The target was an addiction module antidote protein of the HigA family from unclassified Rhodospirillales, possibly a single domain of it. The binder was an antibody Fv.

Target sequence: MTTALSSMHPGEFLREVVLPEAGVSKTQIAERLGLSRQSLHAILSERTPVTAKVALKLGRLFGNSPQFWLNLQAEYDVETLSQEMRKELKRIRPILPHAA

Starting Fv: VH: QVQLVQSGGEVKKPGASVKVSCKASGYTFDDYRISWVRQAPGQGLEWMGWILPASGLTNYEQKFQGRVTMTTDTSTGTAYMELRSLTSDDTAVYYCARGLKLEFFPSAAGVFDVWGQGTTVTVSS VL: DIQLTQSPDSLAVSLGERATINCKSSQSLYHKYFNLNFLAWYQQKPGQPPKLLIYWASTRHSGVPDRFSGSGSGTDFTLTISSLQAEDVAVYYCQQTRSRPYTFGGGTKVDIK

Modelled complex:
Amino acid sequence: MTTALSSMHPGEFLREVVLPEAGVSKTQIAERLGLSRQSLHAILSERTPVTAKVALKLGRLFGNSPQFWLNLQAEYDVETLSQEMRKELKRIRPILPHAA
Amino acid sequence: QVQLVQSGGEVKKPGASVKVSCKASGYTFDDYRISWVRQAPGQGLEWMGWILPASGLTNYEQKFQGRVTMTTDTSTGTAYMELRSLTSDDTAVYYCARGLKLEFFPSAAGVFDVWGQGTTVTVSS
Amino acid sequence: DIQLTQSPDSLAVSLGERATINCKSSQSLYHKYFNLNFLAWYQQKPGQPPKLLIYWASTRHSGVPDRFSGSGSGTDFTLTISSLQAEDVAVYYCQQTRSRPYTFGGGTKVDIK
Repeated sequence: MTTALSSMHPGEFLREVVLPEAGVSKTQIAERLGLSRQSLHAILSERTPVTAKVALKLGRLFGNSPQFWLNLQAEYDVETLSQEMRKELKRIRPILPHAA
Repeated sequence: QVQLVQSGGEVKKPGASVKVSCKASGYTFDDYRISWVRQAPGQGLEWMGWILPASGLTNYEQKFQGRVTMTTDTSTGTAYMELRSLTSDDTAVYYCARGLKLEFFPSAAGVFDVWGQGTTVTVSS
Repeated sequence: DIQLTQSPDSLAVSLGERATINCKSSQSLYHKYFNLNFLAWYQQKPGQPPKLLIYWASTRHSGVPDRFSGSGSGTDFTLTISSLQAEDVAVYYCQQTRSRPYTFGGGTKVDIK
């Protein structure tokens, strides 16, 4: 279930899956979430993360758990930053054996 | 133990309105969408719309927009569907149904795991 | 709107034999973000509401006997009753939940031969 979702910014999921299902305007969603339209746009454009506060609001409005949004954001960040930080991470030597 | 219990059948004249109630028990009412589905005599099933009780967010099938209002009373765990400007084509059994709740996929709420017993609405002159 | 066509309209099967019901969708029910096909199957007996059997094409709902199975992908789906029992006489409906409005097939009546 998680393969395609694990590489997806939560803004993409909100834009491409949730908003079409809900059938409401971006203006109505921003109002209902208590967000400026600019803040919502930044999330939908994948420029800013979904924070815990926003995840709670999204869960209340759409009925999925706040943890769903946070997990999606965390998986996206780990995937993206692992690639960007590859050299830096190689310089960090393990102290404990890696789990299999 | 999860139950949806609907109000009793009604006979209406054309042009009237009907409001059907759906009392939920045995689960956290706010967390699940409630859909309304109707079935005309000898016919198949027709989805009318859903409501998410926690937010009041609704979505109506296009043919019912303007004629239907779905509401909830979260203090009693009751959903309501009002259909206005009735015609004989609205004669049907009306069901409320609970959508599945999956932590990560709201549109799974289109799958109905618990149904009310149905409310027969007859529209005749 | 996505339209679902069920076949056959009615089916008579001897007790203990296999019953096969088909559902064809006018559009793909595959959702790439979930890698799932959004089709459900319901059973309805006279005077009763529908009862959920299968969702996501092949996932059996809790409490549904294992003689009921679903298969298929994209636009072509099948409900199979591997060994028909007397209590399986009913009308069976497919439903798509890929996109609103959530539409149902026309139904397949299953009887004992």

The site combined a helical stretch from E12 to A22, bearing acidic and hydrophobic side chains, with a patch running from R60 to F68. Numbering is sequential along each chain; binder residues are marked VH or VL, and unmarked residues are the target's. Every structure and outcome was computed by comparing modelled interfaces, and none was measured.

## Design 1

VH E103Q was predicted to be deleterious, and the starting Fv remained the parent sequence. The CDR-H3 glutamate had packed against S65, whereas the glutamine variant could not be docked with confidence. That contact did not explain why removing the charge mattered.

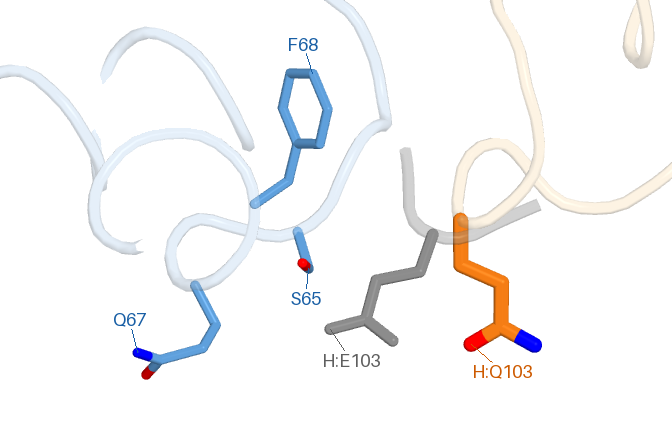
VH E103Q laid onto the parent pose near S65, Q67 and F68, with the old side chain gray, the new one orange and target residues blue. In every panel, a dashed line is a polar contact in that particular model; the description keeps to bonds found in a majority of the models.

## Design 2

VH E103R also scored below the parent sequence and was dropped. Arginine reversed the charge beside S65, and no reliable pose emerged. Together, the two swaps suggested a preference for glutamate, although it had formed no salt bridge.

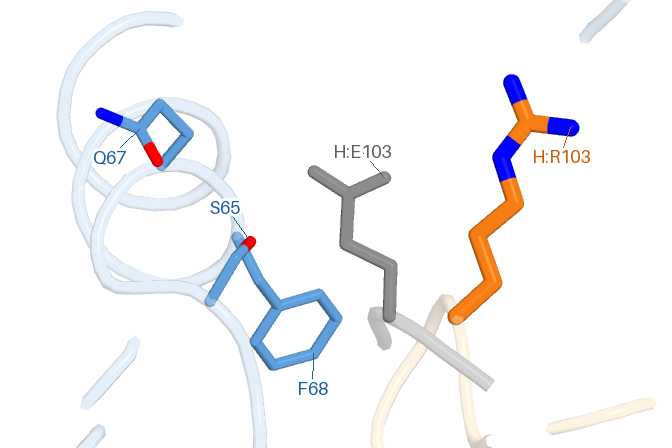
VH E103R near S65, Q67 and F68.

## Design 3

VH L52F + VL Y33F + VL F34S + VL L36W was predicted to be neutral and was not kept. VH F52 extended leucine's contact with F62 to L61 and G63, and VH F105 gained packing on L5 and F13. In CDR-L1, however, VL F33 lost tyrosine's hydrogen bond to E12, VL S34 gave up L5 and F13, and VL W36 left M1. Gains and losses may have cancelled.

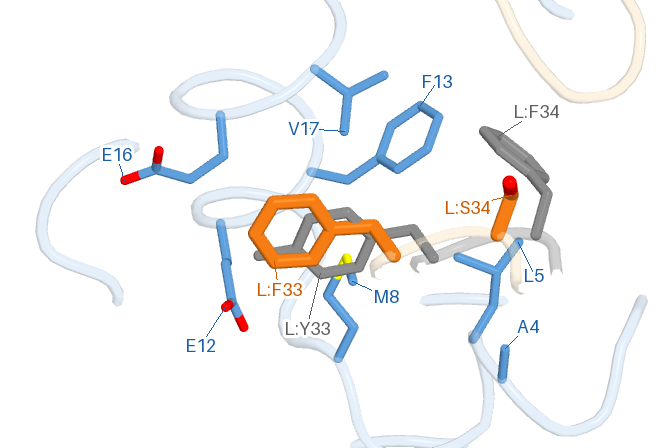
VL Y33F and VL F34S near L5, M8, E12, F13, E16 and V17.

## Design 4

VH W50N + VH A54E + VH K101H + VH P106V scored below the parent sequence and was discarded. VH A54 had packed on R60, VH W50 and VH P106 had grazed E21 and N64 respectively, and VH K101 had no stable contact. The variant's placement was uncertain, and no single swap could be blamed.

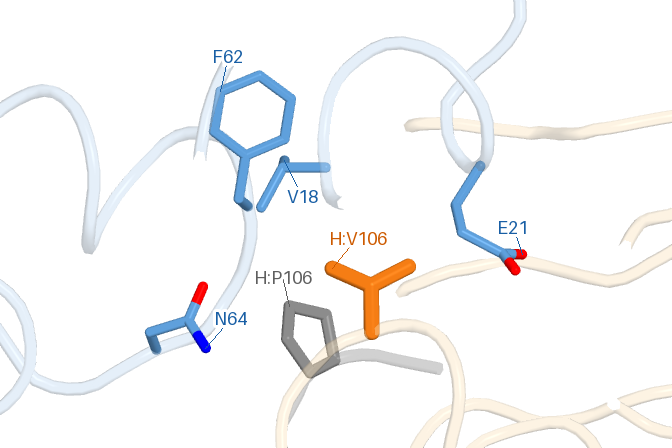
VH P106V near V18, E21, F62 and N64.

## Design 5

VH L52F + VH A54G + VH L102A scored far above the parent sequence and replaced it. In CDR-H2, VH F52 again covered L61, F62 and G63, where leucine had reached only F62. VH G54 merely brushed R60, and VH 102 had no lasting contact before or after. Elsewhere, VH P106 gained packing on E21, while backbone atoms of A22 and E21 lost hydrogen bonds and VL L36 left M1. A broad ring plausibly suited the hydrophobic patch, but its contribution was not isolated.

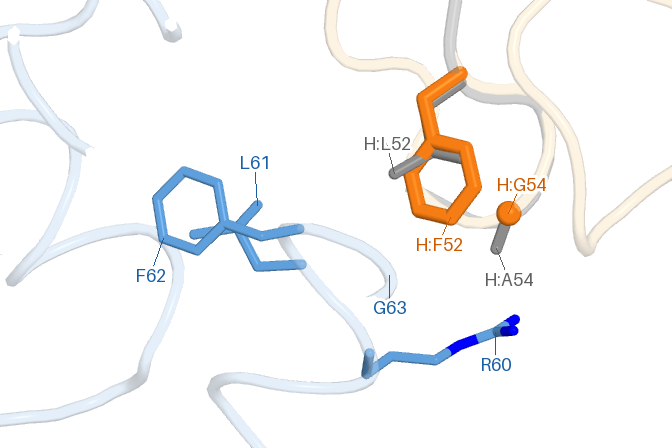
VH L52F and VH A54G beside R60, L61, F62 and G63.

## Design 6

VH G54P + VH L57R + VH F105D was predicted to be strongly deleterious and was rejected. VH G54 had lain near R60, VH L57 against V24 and F62, and VH F105 against V18 and E21. No trustworthy pose remained. Charging two hydrophobic contacts, one beside acidic E21, was a plausible cause, as was stiffening the loop with proline.

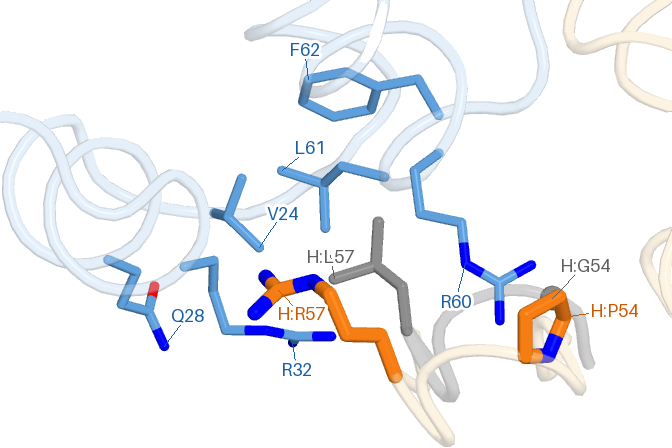
VH L57R and VH G54P laid onto the parent pose near V24, R32, R60, L61 and F62.

## Design 7

VL Y33R scored below the parent sequence, which was retained. Tyrosine had lain across M8, E12, E16 and V17 and hydrogen-bonded to E12. Arginine formed a salt bridge with E12 but packed only on M8. Even with new contacts from VH W50 and VH N59 to A22, the charge pair apparently could not replace the ring's coverage.

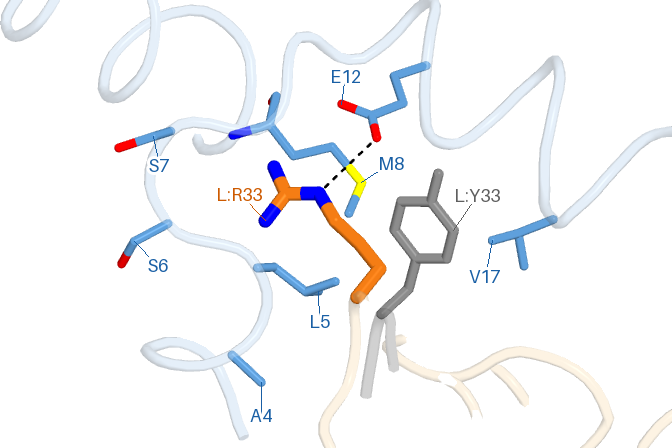
VL Y33R near M8, E12 and V17.

## Design 8

VL F34Y was predicted to be beneficial and was carried forward. Both rings packed on F13 and V17, and the added hydroxyl showed no hydrogen bond to the target. A backbone hydrogen bond to N64 shifted from VH E103 to VH F105, but the contacts offered no clear reason for the gain.

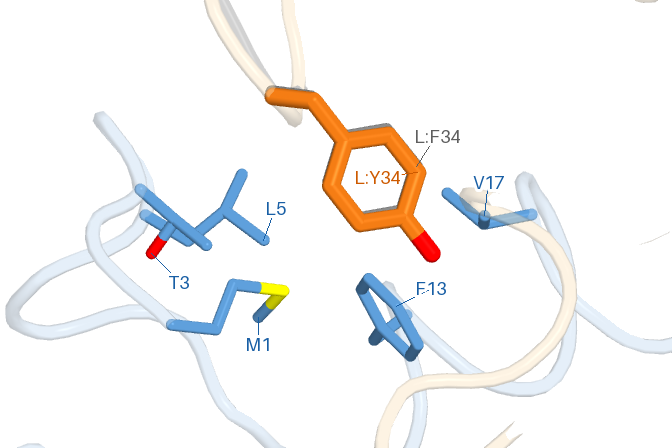
VL F34Y beside F13 and V17.

## Design 9

VH R33Y + VH G110T + VL Y34F + VL F38M scored above the parent sequence and became the new one. In CDR-H1, VH Y33 kept arginine's hydrogen bond to the F62 backbone and added packing on that residue. VL 34 reverted to phenylalanine, still on F13 and V17, while VH 110 and VL 38 made no persistent contact before or after. VH W50 gained packing on A22, and VH N59 lost a bond to the E21 backbone. The extra ring on F62 was an attractive explanation, though the swaps were not separated.

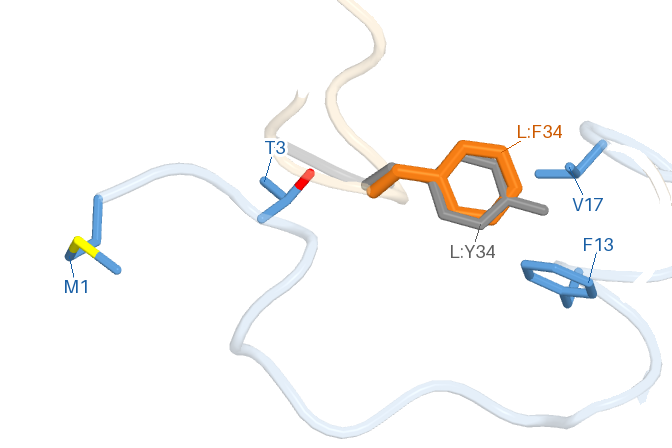
VL Y34F beside F13 and V17.

## Design 10

VH L57Y + VL Y30A + VL R100Y + VL Y102H scored far below the parent sequence and was set aside. VH L57 had packed on L61 and F62, and VL Y30 had no regular contact. In CDR-L3, VL R100 had hydrogen-bonded to the P20 backbone, and both it and VL Y102 to E21. The variant could not be placed reliably, perhaps because two anchoring regions changed at once.

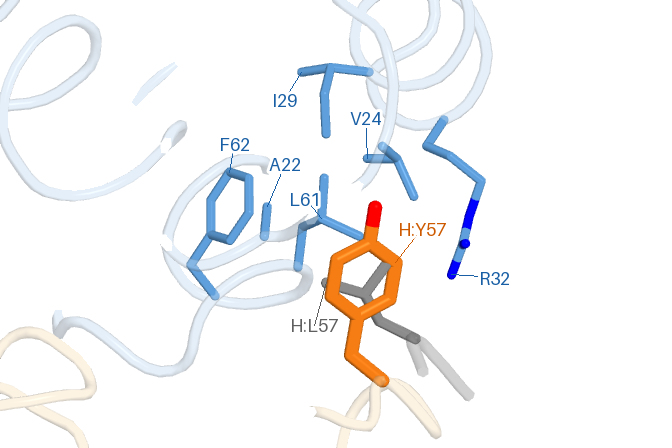
VH L57Y near V24, L61 and F62.

## Design 11

VH N59Y was predicted to be neutral, so the parent sequence stood. Asparagine's hydrogen bond to the A22 backbone gave way to glancing contact with A22 and G23. VH A102 gained packing on G63, and VL R100 a bond to the E21 backbone. The original bond seemed dispensable or readily offset.

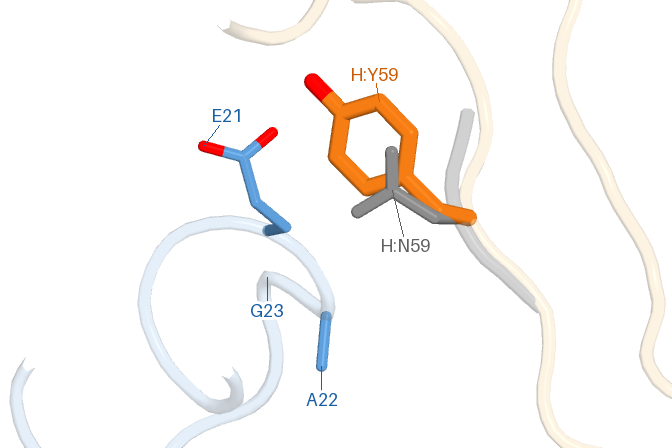
VH N59Y near E21, A22 and G23.

## Design 12

VH Y33I was predicted to be strongly deleterious and was not adopted. Isoleucine lost both the packing on F62 and the hydrogen bond to its backbone. VH F105 also lost its hold on E21 and N64, and VH P106 on V17, although VH S107 and VL H31 formed new bonds to E21. Since arginine and tyrosine had both reached the F62 backbone, the position appeared to need length and a hydrogen-bond donor.

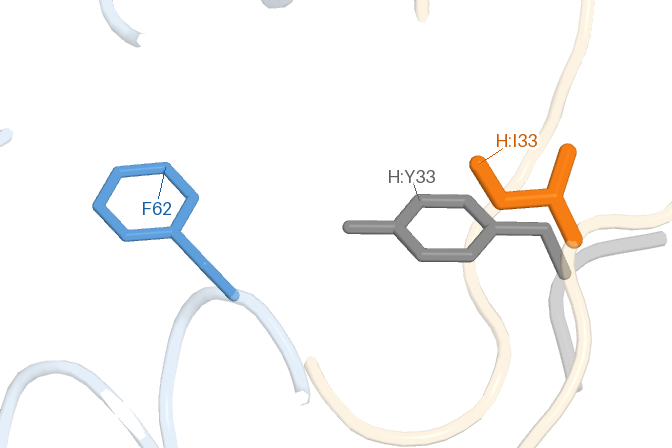
VH Y33I near F62.

## Design 13

VH F52R + VH N59D + VH E103K + VL S99A fell far below the parent sequence and was dropped, with no dependable pose. The swaps removed the ring on L61, F62 and G63, put an acid where asparagine had bonded to the A22 backbone, and reversed the charge near S65. VL S99 had only skimmed E21. Any of the three charge changes could have contributed.

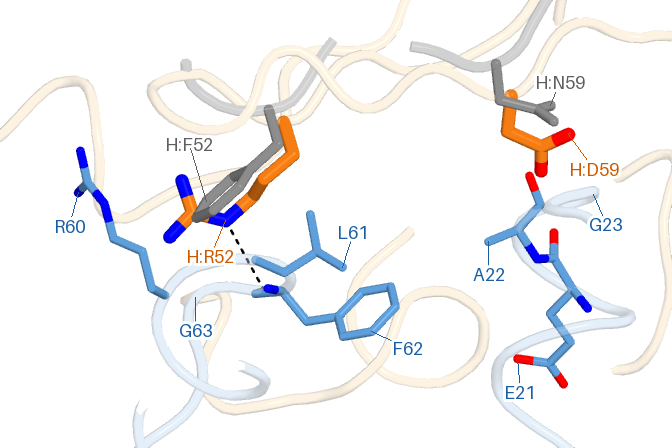
VH F52R and VH N59D near E21, A22, L61, F62 and G63.

## Design 14

VH S55P + VH F105Y + VL Y102S scored far below the parent sequence and went no further. VH P55 kept the backbone bond to R32 and packing on L61, but lost serine's bond to the L61 backbone. VH F105 had packed on V18, E21, A22 and F62 and bonded to N64; tyrosine only grazed F13 and N64, possibly because its hydroxyl fitted poorly in that largely nonpolar space. VL S102 no longer reached E21, and VL R100 lost its bonds to P20 and E21.

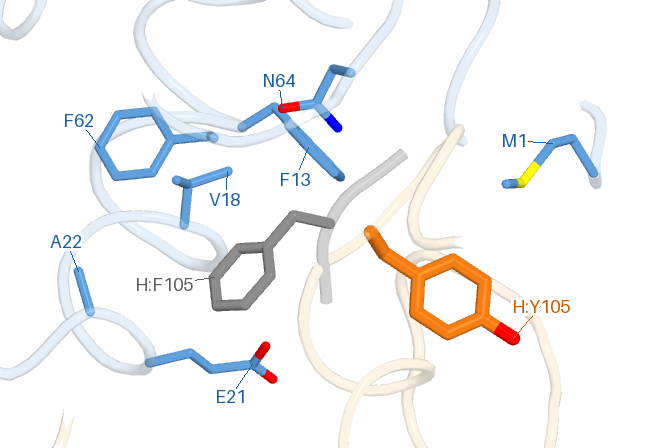
VH F105Y near F13, V18, E21, A22, F62 and N64.

## Design 15

VH F52D + VH F104I + VL R100L was predicted to be strongly deleterious and was discarded. The swaps replaced the rings on the L61–G63 patch and on F68, and removed the arginine side chain that had engaged P20 and E21. The pose became uncertain, leaving their individual costs unresolved.

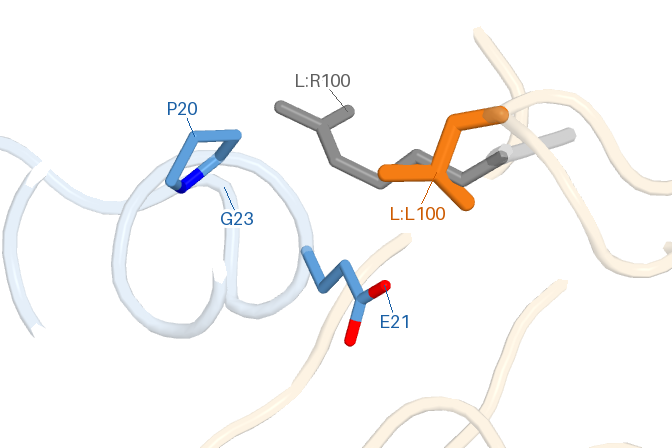
VL R100L near P20, E21 and G23.

## Design 16

VL Y33E scored below the parent sequence and was not kept. Glutamate still packed on M8 and V17, and VL F34 gained contact with L5, but the E16 contact and E12 hydrogen bond were lost. The new acid sat close to E12, where repulsion probably added to the cost of losing the ring.

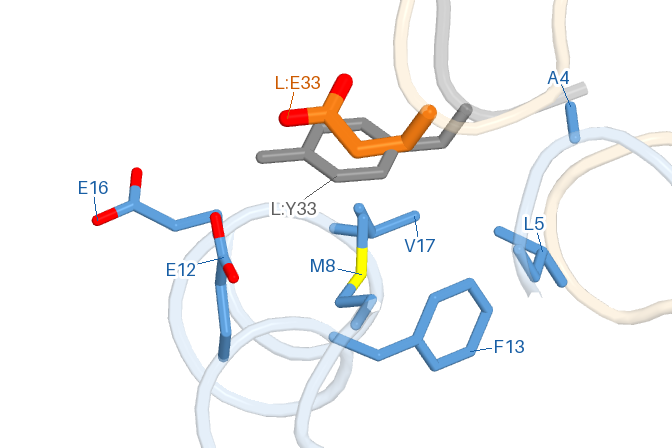
VL Y33E near M8, E12, E16 and V17.

## What the predictions favored

Design 9 was the best overall, scoring far above the starting Fv with a confidently modelled interface. It carried VH R33Y + VH L52F + VH A54G + VH L102A + VH G110T + VL F38M.

Final Fv: VH: QVQLVQSGGEVKKPGASVKVSCKASGYTFDDYYISWVRQAPGQGLEWMGWIFPGSGLTNYEQKFQGRVTMTTDTSTGTAYMELRSLTSDDTAVYYCARGLKAEFFPSAATVFDVWGQGTTVTVSS VL: DIQLTQSPDSLAVSLGERATINCKSSQSLYHKYFNLNMLAWYQQKPGQPPKLLIYWASTRHSGVPDRFSGSGSGTDFTLTISSLQAEDVAVYYCQQTRSRPYTFGGGTKVDIK

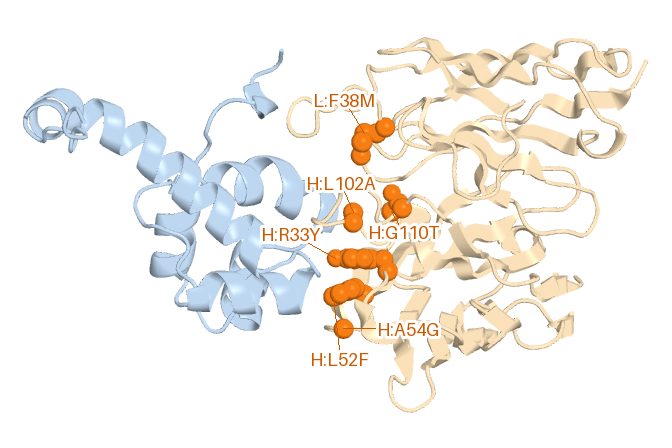
The final complex, with the target pale blue, the binder pale orange and side chains that differ from the start as orange spheres.

The predictions favored hydrophobic cover around F62, supplied by VH Y33, VH F52, VH L57 and VH F105, with hydrogen bonds from VH Y33 and VH S55 to the target backbone. VH F104 covered F68. On the helical stretch, they favored tyrosine at VL 33, spanning M8 to V17 and bonding to E12, and either phenylalanine or tyrosine at VL 34. VL R100 and VL Y102 supplied polar contacts around E21, while VH 59 tolerated asparagine or tyrosine.

Single swaps argued against isoleucine at VH 33, either charge at VL 33, and glutamine or arginine at VH 103. Combined swaps suggested, less firmly, avoiding charges at VH 52, 57 and 105 and any loss of the CDR-L3 hydrogen bonds.